# Fitting an antibody around a lysine on a DUF4268 protein

A lysine on one target helix meets both chains of the starting antibody, through a salt bridge, hydrogen bonds and nonpolar contact. It belongs to a DUF4268 domain-containing protein from a Flavobacteriales bacterium.

Target sequence: MWSKEESRNRKMRFFTNFGIYMKKYIPEYGEKIRWVNYRTGVNDIKFKIECQKKISRVCIDIVHKDQSIREIFYEQFEEFKSILNQSMDEMVWIKKYRLDSGYYIARIYTELTGPSINSESDWGEIYCFIEKNLIALHEFWEVSQDIFRDLDN

Starting antibody Fv: VH: EVQLLESGGGLVQPGGSLRLSCAASGFTFSSSWMAWVRQAPGKGLEWVSRIGDKPLFIHYADSVKGRFTISRDNSKNTLYLQMNSLRAEDTAVYYCAGDGSGSSRRRRYGSSDLFDHWGQGTLVTVSS VL: DIQMTQSPSSLSASVGDRVTITCRASQSVYSLLAWYQQKPGKAPKLLIYKSSTLQTGVPSRFSGSGSGTEFSLTISGLQPDDFATYYCQQVLSLPLTFGQGTKVEIK

The predicted pose of the binder on its target:
Amino acid sequence: MWSKEESRNRKMRFFTNFGIYMKKYIPEYGEKIRWVNYRTGVNDIKFKIECQKKISRVCIDIVHKDQSIREIFYEQFEEFKSILNQSMDEMVWIKKYRLDSGYYIARIYTELTGPSINSESDWGEIYCFIEKNLIALHEFWEVSQDIFRDLDN
Amino acid sequence: EVQLLESGGGLVQPGGSLRLSCAASGFTFSSSWMAWVRQAPGKGLEWVSRIGDKPLFIHYADSVKGRFTISRDNSKNTLYLQMNSLRAEDTAVYYCAGDGSGSSRRRRYGSSDLFDHWGQGTLVTVSS
Amino acid sequence: DIQMTQSPSSLSASVGDRVTITCRASQSVYSLLAWYQQKPGKAPKLLIYKSSTLQTGVPSRFSGSGSGTEFSLTISGLQPDDFATYYCQQVLSLPLTFGQGTKVEIK
């Protein structure tokens, strides 16, 4: 069993090296994109990366406390479902997803099963999975974010 | 069938300029990441520049930075390399290369910087 | 910059031989390594990506292995069509870098 300190250090090194991997998407001039802590500009929408023993995920999380408001945002994402399906890997759509904390969110995600964050030989494959789906999600967000900002108001 | 066809190479004096073109067909050029890779006679491969499907992601090798400009015209399915202030060490065959793995494609290669399509190359000779 | 060093620089082998080419990275590139074949007068051709995944249409006599800093390309049962120069490429970070090449010649 890994100690909490060993697991935390491995996860920190994994994401530090992922940041380095994603430097190829930093423009030579202009603002860099925070791929790990992505800034959507909409408080209730987060783009999350989750990497576990045999599962890695790229997630759209709708985090508003009020379920009715989460459903409004979720339904707006559903209007874009065919566009998302064209660029993202196969996605799972969950209106009511229970976090480990006990809170509920809506989550739309794609996942890679098998490769493990606990095996460094797998990191390259995990990075490629995250890269592809984050770039697709970023490009979707560049053209759609104003619609979601309008909902936030 | 994917085709990449370079043109614009030739003999030029040091300090001169050339513009290379790469005509693309048989794939969705507007969603593909494209690059120039060169090979000096009898030497290995050297990456020169790359451009994303949107011009925002443009990068150059240090040896050409400030002298070369990569660009694309998606309406003409054409990639360009403007080469200025040419030097003898720029003498090479210049290849147009690309992949379909960029921003809008399902993951097949694990990285957007793989070159699964190449043109035939065009020779640039910089000599007095 | 990540330097890629291939060994050997050249080799001579007979049809039917098993040949192995190695590639060493100056720092870990995980599995983010590709192999290219270039025949004389032709453009390079992608053979292998992610260290060991064969590109579509590449004969199964080609195989790749390795991770981290050490990688190998193996040709099992060398054919006349395999006379070429082989290059490894790291795809972890810019600048993208290739090995210097390994020329495979028939005896």
């Amino acid at each position: 069993m890994w100690s909490k300190e060993e697991s935390r250090n491995r996860k920190m090194r994994f994401f530090t090296n992922f940041g380095i991997y994603m430097k190829k998407y930093i423009p030579e001039y202009g603002e860099k994109i925070r791929w790990v802590n992505y800034r959507t500009g909409v408080n209730d929408i987060k783009f999350k990366i989750e990497c576990q023993k045999k599962i890695s995920r790229v997630c759209i999380d709708i985090v508003h406390k009020d379920q009715s408001i989460r459903e409004i945002f979720y339904e707006q994402f559903e209007e874009f479902k065919s566009i998302l399906n064209q660029s993202m890997d196969e996605m799972v759509w969950i209106k009511k997803y229970r976090l480990d904390s006990g809170y509920y969110i809506a989550r739309i995600y794609t996942e890679l099963t098998g490769p493990s964050i606990n095996s460094e030989s797998d990191w390259g494959e995990i990075y490629c999975f995250i890269e592809k789906n984050l770039i697709a999600l970023h490009e979707f967000w560049e053209v759609s974010q104003d619609i979601f900002r309008d909902l936030d108001n | 069938e994917v085709q990449l066809l370079e043109s614009g190479g030739g003999l030029v004096q040091p300090g001169g300029s050339l513009r290379l073109s790469c005509a693309a067909s048989g794939f969705t050029f507007s969603s593909s990441w494209m690059a120039w890779v060169r090979q000096a006679p009898g030497k290995g491969l050297e990456w020169v520049s790359r451009i994303g499907d949107k011009p925002l992601f443009i990068h150059y090798a240090d040896s050409v930075k400030g002298r070369f400009t990569i660009s694309r015209d998606n309406s003409k399915n054409t990639l360009y390399l403007q080469m200025n202030s040419l030097r003898a060490e720029d003498t090479a065959v210049y290849y147009c290369a690309g992949d379909g793995s960029g921003s809008s494609r399902r993951r097949r290669y694990g990285s957007s910087d793989l070159f699964d399509h190449w043109g035939q190359g065009t020779l640039v000779t910089v000599s007095s | 910059d990540i330097q890629m060093t291939q060994s050997p620089s050249s080799l001579s082998a007979s049809v039917g031989d098993r040949v192995t080419i190695t590639c060493r990275a100056s720092q870990s590139v995980y599995s983010l390594l590709a192999w290219y074949q270039q025949k004389p007068g032709k453009a390079p051709k992608l053979l292998i990506y992610k260290s060991s995944t064969l590109q579509t249409g590449v004969p199964s006599r080609f195989s790749g292995s390795g991770s981290g800093t050490e990688f190998s390309l193996t040709i099992s049962g060398l054919q006349p069509d395999d006379f070429a120069t082989y290059y490894c490429q790291q795809v972890l970070s810019l600048p993208l870098t290739f090995g210097q090449g390994t020329k495979v010649e028939i005896k």

Nothing here is measured: all structures and binding effects are computed predictions. Numbering runs sequentially along each chain, without an antibody scheme. Antibody residues are marked heavy or light, and all others, including that lysine, K24, are the target's. Each mutant is made from the incumbent, the best design so far, and compared with it.

## The light-chain patch and neighbouring heavy loops

What follows from heavy S104→R + heavy S112→P + light Y30→R?

Prediction: The mutant scores far below the start. Light Y30 originally lies against W123 and Y127 and hydrogen-bonds to N17, while heavy S112 bonds to Y25 and E131. Losing the ring and the serine hydroxyl may undo these contacts, but no reliable pose emerges to confirm it.

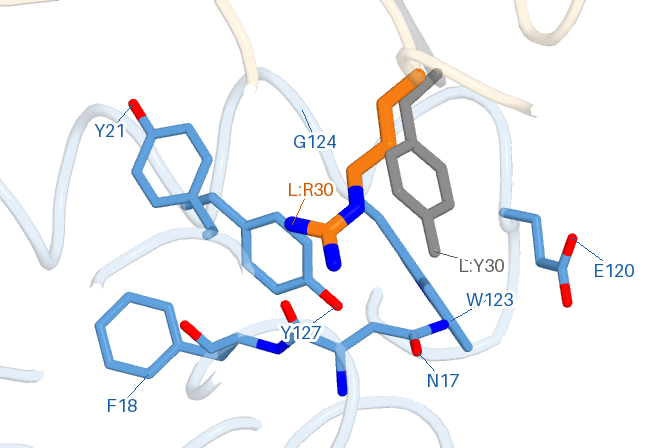
Light Y30→R is overlaid on the earlier pose near N17, W123 and Y127, with the old side chain gray, the new orange and target residues blue. These views use one predicted model apiece and draw its polar contacts as dashes; some don't hold up in repeat predictions, and the text doesn't count them.

How does heavy S104→V + heavy S111→V + light L92→R fare?

Prediction: The calculation strongly disfavors it, and the start remains the incumbent. Neither serine has a steady target contact, whereas light L92 rests on Y21. A charge at this nonpolar contact is the likeliest problem, though the mutant's placement is uncertain.

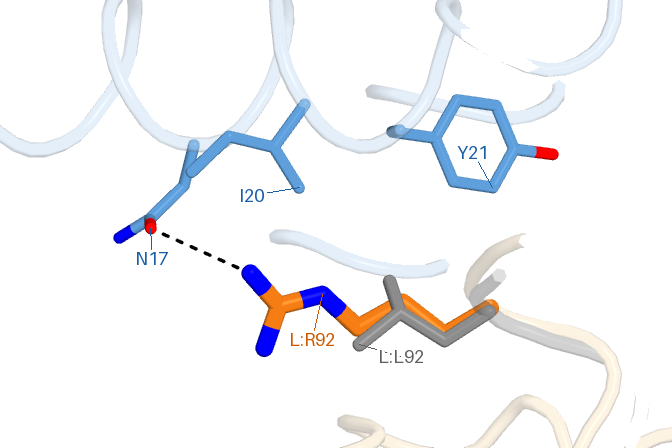
Light L92→R appears beside N17, I20 and Y21.

What about heavy D53→P + heavy L56→S + light Y30→F?

Prediction: These replacements are expected to enhance affinity and are carried forward. Heavy P53 removes a negative charge near E139, plausibly easing repulsion. Light F30 gives up a hydrogen bond yet still covers N17, W123 and Y127, suggesting that the ring matters more than the hydroxyl. Heavy S56 only grazes P27, where leucine rested. No replacement's contribution is isolated.

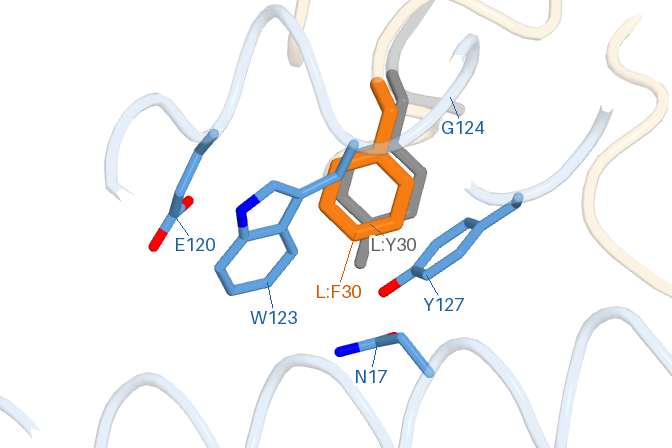
Light Y30→F is shown with N17, W123 and Y127.

## Around target Y21, K24 and Y25

Does heavy D113→S + light L32→Y + light S93→G help or hurt?

Prediction: It is expected to hurt greatly and is dropped. Serine cannot keep heavy D113's salt bridge to K24, and tyrosine may crowd the spot where light L32 fits against Y21 and G124. Without a dependable pose, both explanations remain inferences.

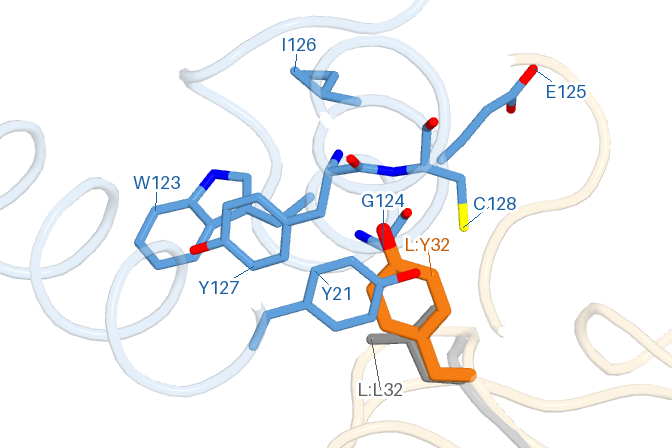
Light L32→Y is overlaid on the earlier pose among Y21, G124, Y127 and C128.

Where does heavy S56→F + heavy R105→Q + light L32→Y land?

Prediction: Far below the incumbent, with no trustworthy pose. Heavy S56 and heavy R105 have little or no target contact to lose. Heavy D113 is retained this time, so suspicion grows around light Y32, although the added phenylalanine could also interfere.

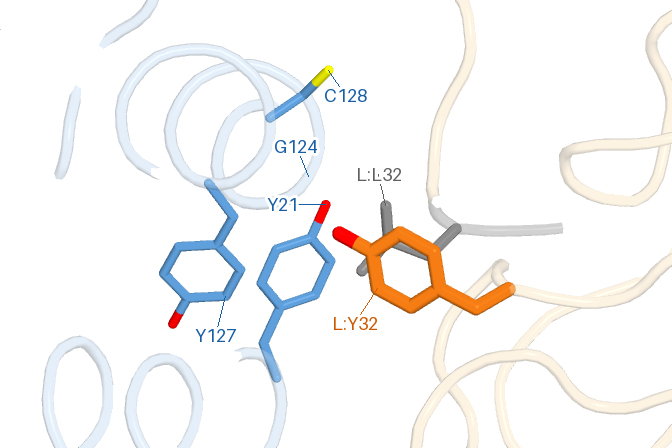
Light L32→Y is drawn with Y21, G124, Y127 and C128.

What does light F30→E + light V91→P + light S93→R do?

Prediction: It is expected to reduce affinity sharply, so the incumbent stays. Light V91 and light S93 only skim the target, while light F30 covers W123 and Y127. A carboxylate probably suits that aromatic surface poorly, but the new contacts cannot be established.

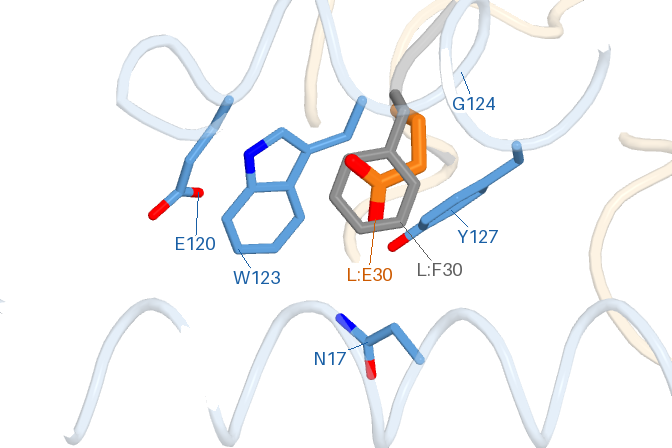
Light F30→E is shown near N17, E120, W123 and Y127.

How does heavy F57→M + heavy S112→Y + light L32→N compare?

Prediction: It is far inferior by the score and is discarded. Heavy F57's ring against Y25, I26 and P27 is removed, the small heavy S112 becomes bulky, and the nonpolar light L32 becomes polar. Any could be responsible, as the pose is unresolved.

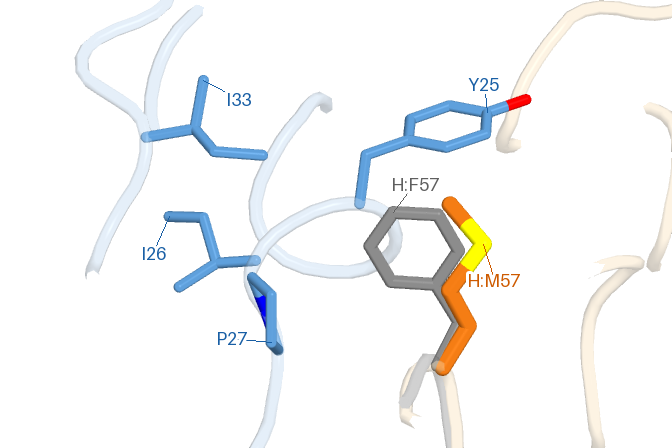
Heavy F57→M is overlaid on the earlier pose beside Y25, I26, P27 and I33.

What comes of heavy W33→G + heavy R107→E + light S93→Y?

Prediction: The score is about level, and the incumbent stands. Heavy W33's contact with Y25 disappears, as does a salt bridge from heavy K54 to E142, while light Y93 settles against I20. Gains and losses may cancel.

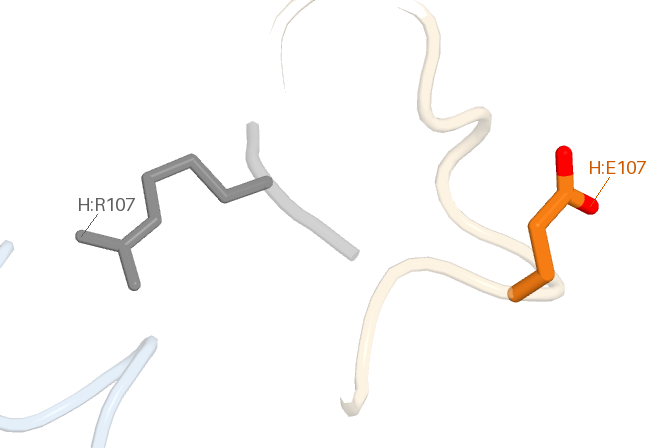
Heavy R107→E is shown with the old binder on the new pose and no target residue close enough to draw.

And heavy Y109→N + heavy S112→K + light L32→I?

Prediction: Neither favored nor disfavored, this mutant is not kept. Heavy K112 maintains hydrogen bonds to Y25 and E131 through its backbone and reaches I135, so serine appears dispensable there. Light I32 preserves the nonpolar fit with Y21 and G124 and adds Y127. Heavy N109 makes only glancing contacts.

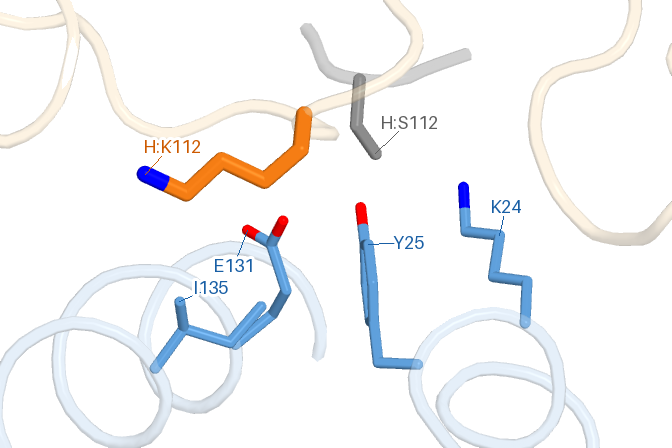
Heavy S112→K appears with K24, Y25, E131 and I135.

What is the effect of heavy S112→A + heavy D113→W + light L32→H?

Prediction: A large loss of affinity is expected, leaving the incumbent in place. The mutant lacks the serine hydroxyl and K24's charge partner, and swaps the leucine beside G124 for a polar ring. Its pose is too uncertain to separate these causes.

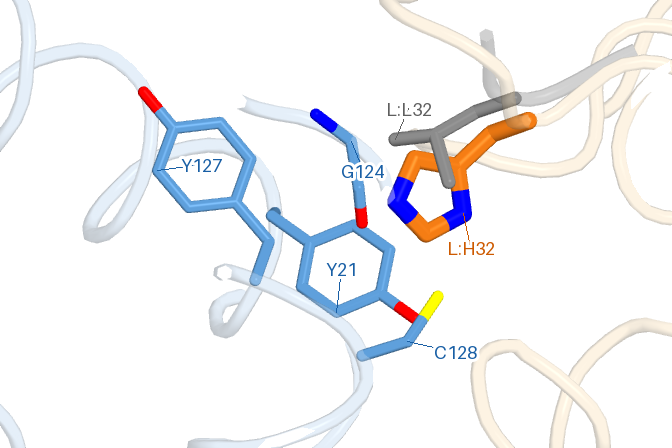
Light L32→H is overlaid on the earlier pose near Y21, G124, Y127 and C128.

## The heavy loops and the light chain's third loop

How does the calculation treat heavy G52→T + heavy S104→G + light L92→F?

Prediction: It strongly favors this mutant, which becomes the incumbent. Where glycine had no steady contact, heavy T52 leans on Y25 and hydrogen-bonds to E139, a pairing suited to threonine's methyl and hydroxyl. Light F92 spans I20 as well as Y21, and heavy G104 has no steady partner. The pose shifts, letting heavy S31 bond to Q86's backbone and heavy W33 bond to Y25 while resting on I135.

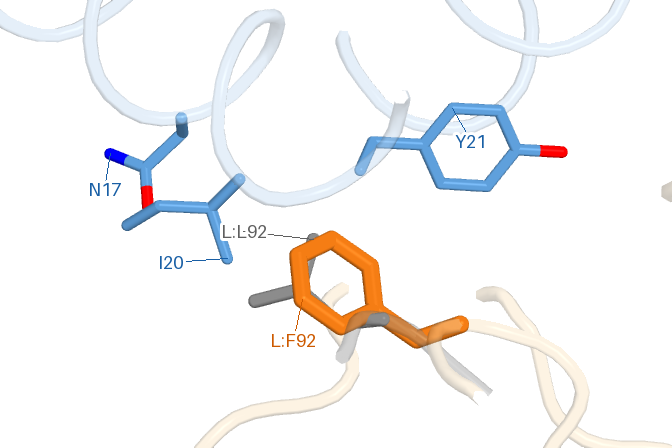
Light L92→F is drawn beside N17, I20 and Y21.

What changes with heavy Y109→H + light S51→A + light F92→L?

Prediction: It scores about the same and is not adopted. Heavy H109 loses the tyrosine's hold on D89 and F129, light L92 loses I20, and light A51 stays off the target. Heavy D113's salt bridge also lapses. The contacts do not readily explain this tolerance, but it hints that light F92 alone does not account for the preceding gain.

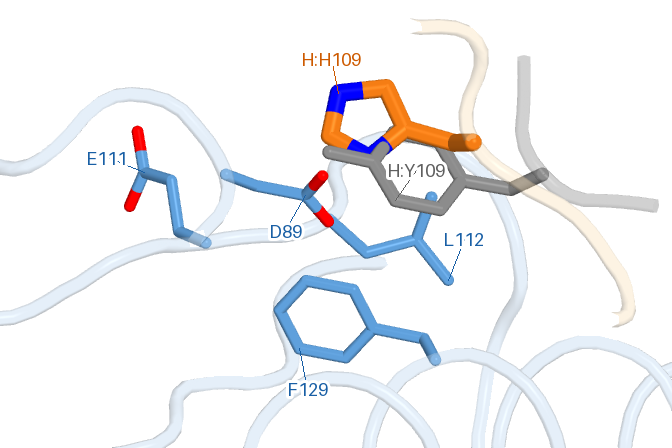
Heavy Y109→H is shown near D89, L112 and F129, with the old binder on the new pose.

Where does heavy P55→G + heavy S103→G + light V29→I stand?

Prediction: It scores above the incumbent and takes its place. Heavy G55 forms a backbone hydrogen bond to E139, plausibly using the amide hydrogen that proline lacks, although heavy K54 loses its salt bridge to E142. Heavy G103 and light I29 have no steady target contact but could contribute indirectly.

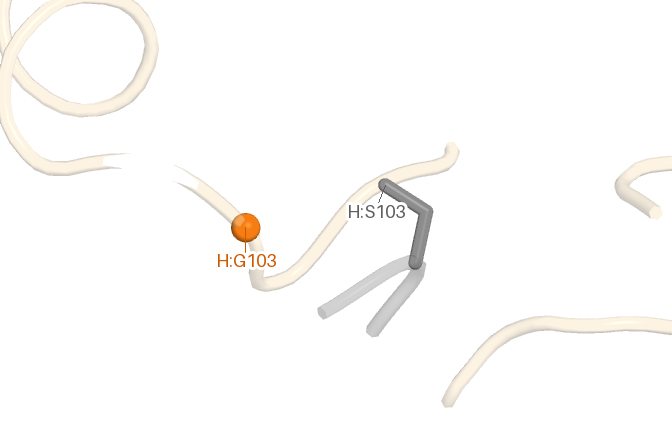
Heavy S103→G appears with the old binder on the new pose and no target residue within drawing range.

What results from heavy W33→I + heavy R50→Q + heavy Y109→E?

Prediction: The combination is expected to reduce affinity and is set aside. Heavy I33 loses the hydrogen bond to Y25, and heavy Q50 the one to K24's backbone. Heavy E109 leaves the patch around D89, L112, E125 and F129, perhaps repelled by its acids. The pose shifts, and heavy T52 no longer bonds to E139.

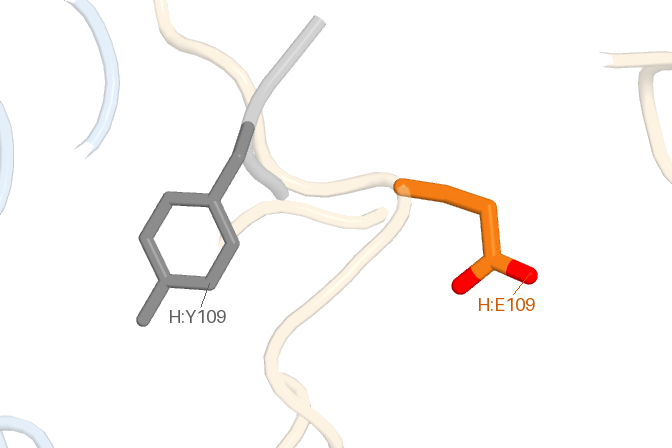
Heavy Y109→E is shown with the old binder on the new pose and no target residue near enough to include.

## The whole interface

The best design scores far above the start. It carries heavy G52→T + D53→P + P55→G + L56→S + S103→G + S104→G, together with light V29→I + Y30→F + L92→F.

Final sequence: VH: EVQLLESGGGLVQPGGSLRLSCAASGFTFSSSWMAWVRQAPGKGLEWVSRITPKGSFIHYADSVKGRFTISRDNSKNTLYLQMNSLRAEDTAVYYCAGDGSGGGRRRRYGSSDLFDHWGQGTLVTVSS VL: DIQMTQSPSSLSASVGDRVTITCRASQSIFSLLAWYQQKPGKAPKLLIYKSSTLQTGVPSRFSGSGSGTEFSLTISGLQPDDFATYYCQQVFSLPLTFGQGTKVEIK

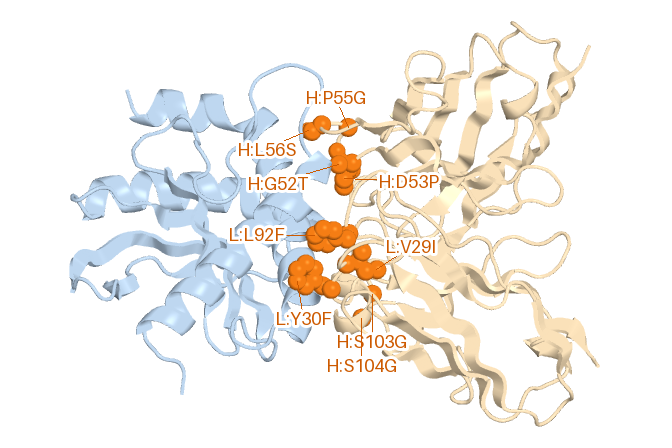
The final complex shows the target in pale blue and the binder in pale orange, with side chains that differ from the start as orange spheres.

The predictions favor a heavy loop that offers E139 hydrogen-bond donors: the hydroxyls of heavy T52 and heavy S56, and the backbone of heavy positions 54 to 56. On the light chain, they favor a ring at 30 against W123 and Y127, leucine or isoleucine at 32 beside G124, and a hydrophobic side chain at 92 against Y21.

The favored design also keeps the aromatic heavy W33 and heavy F57 around Y25 and I135, heavy R50 and heavy H59 bonded to K24's backbone, and the acidic heavy D113 opposite its charge. Heavy positions 33, 109 and 112 tolerate replacement in some combinations.

The calculations argue against charges at light 30 or 92, bulky rings or polar groups at light 32, acids at heavy 53 or 109, and replacing heavy D113. Because every mutant combines replacements, each of these preferences is an inference.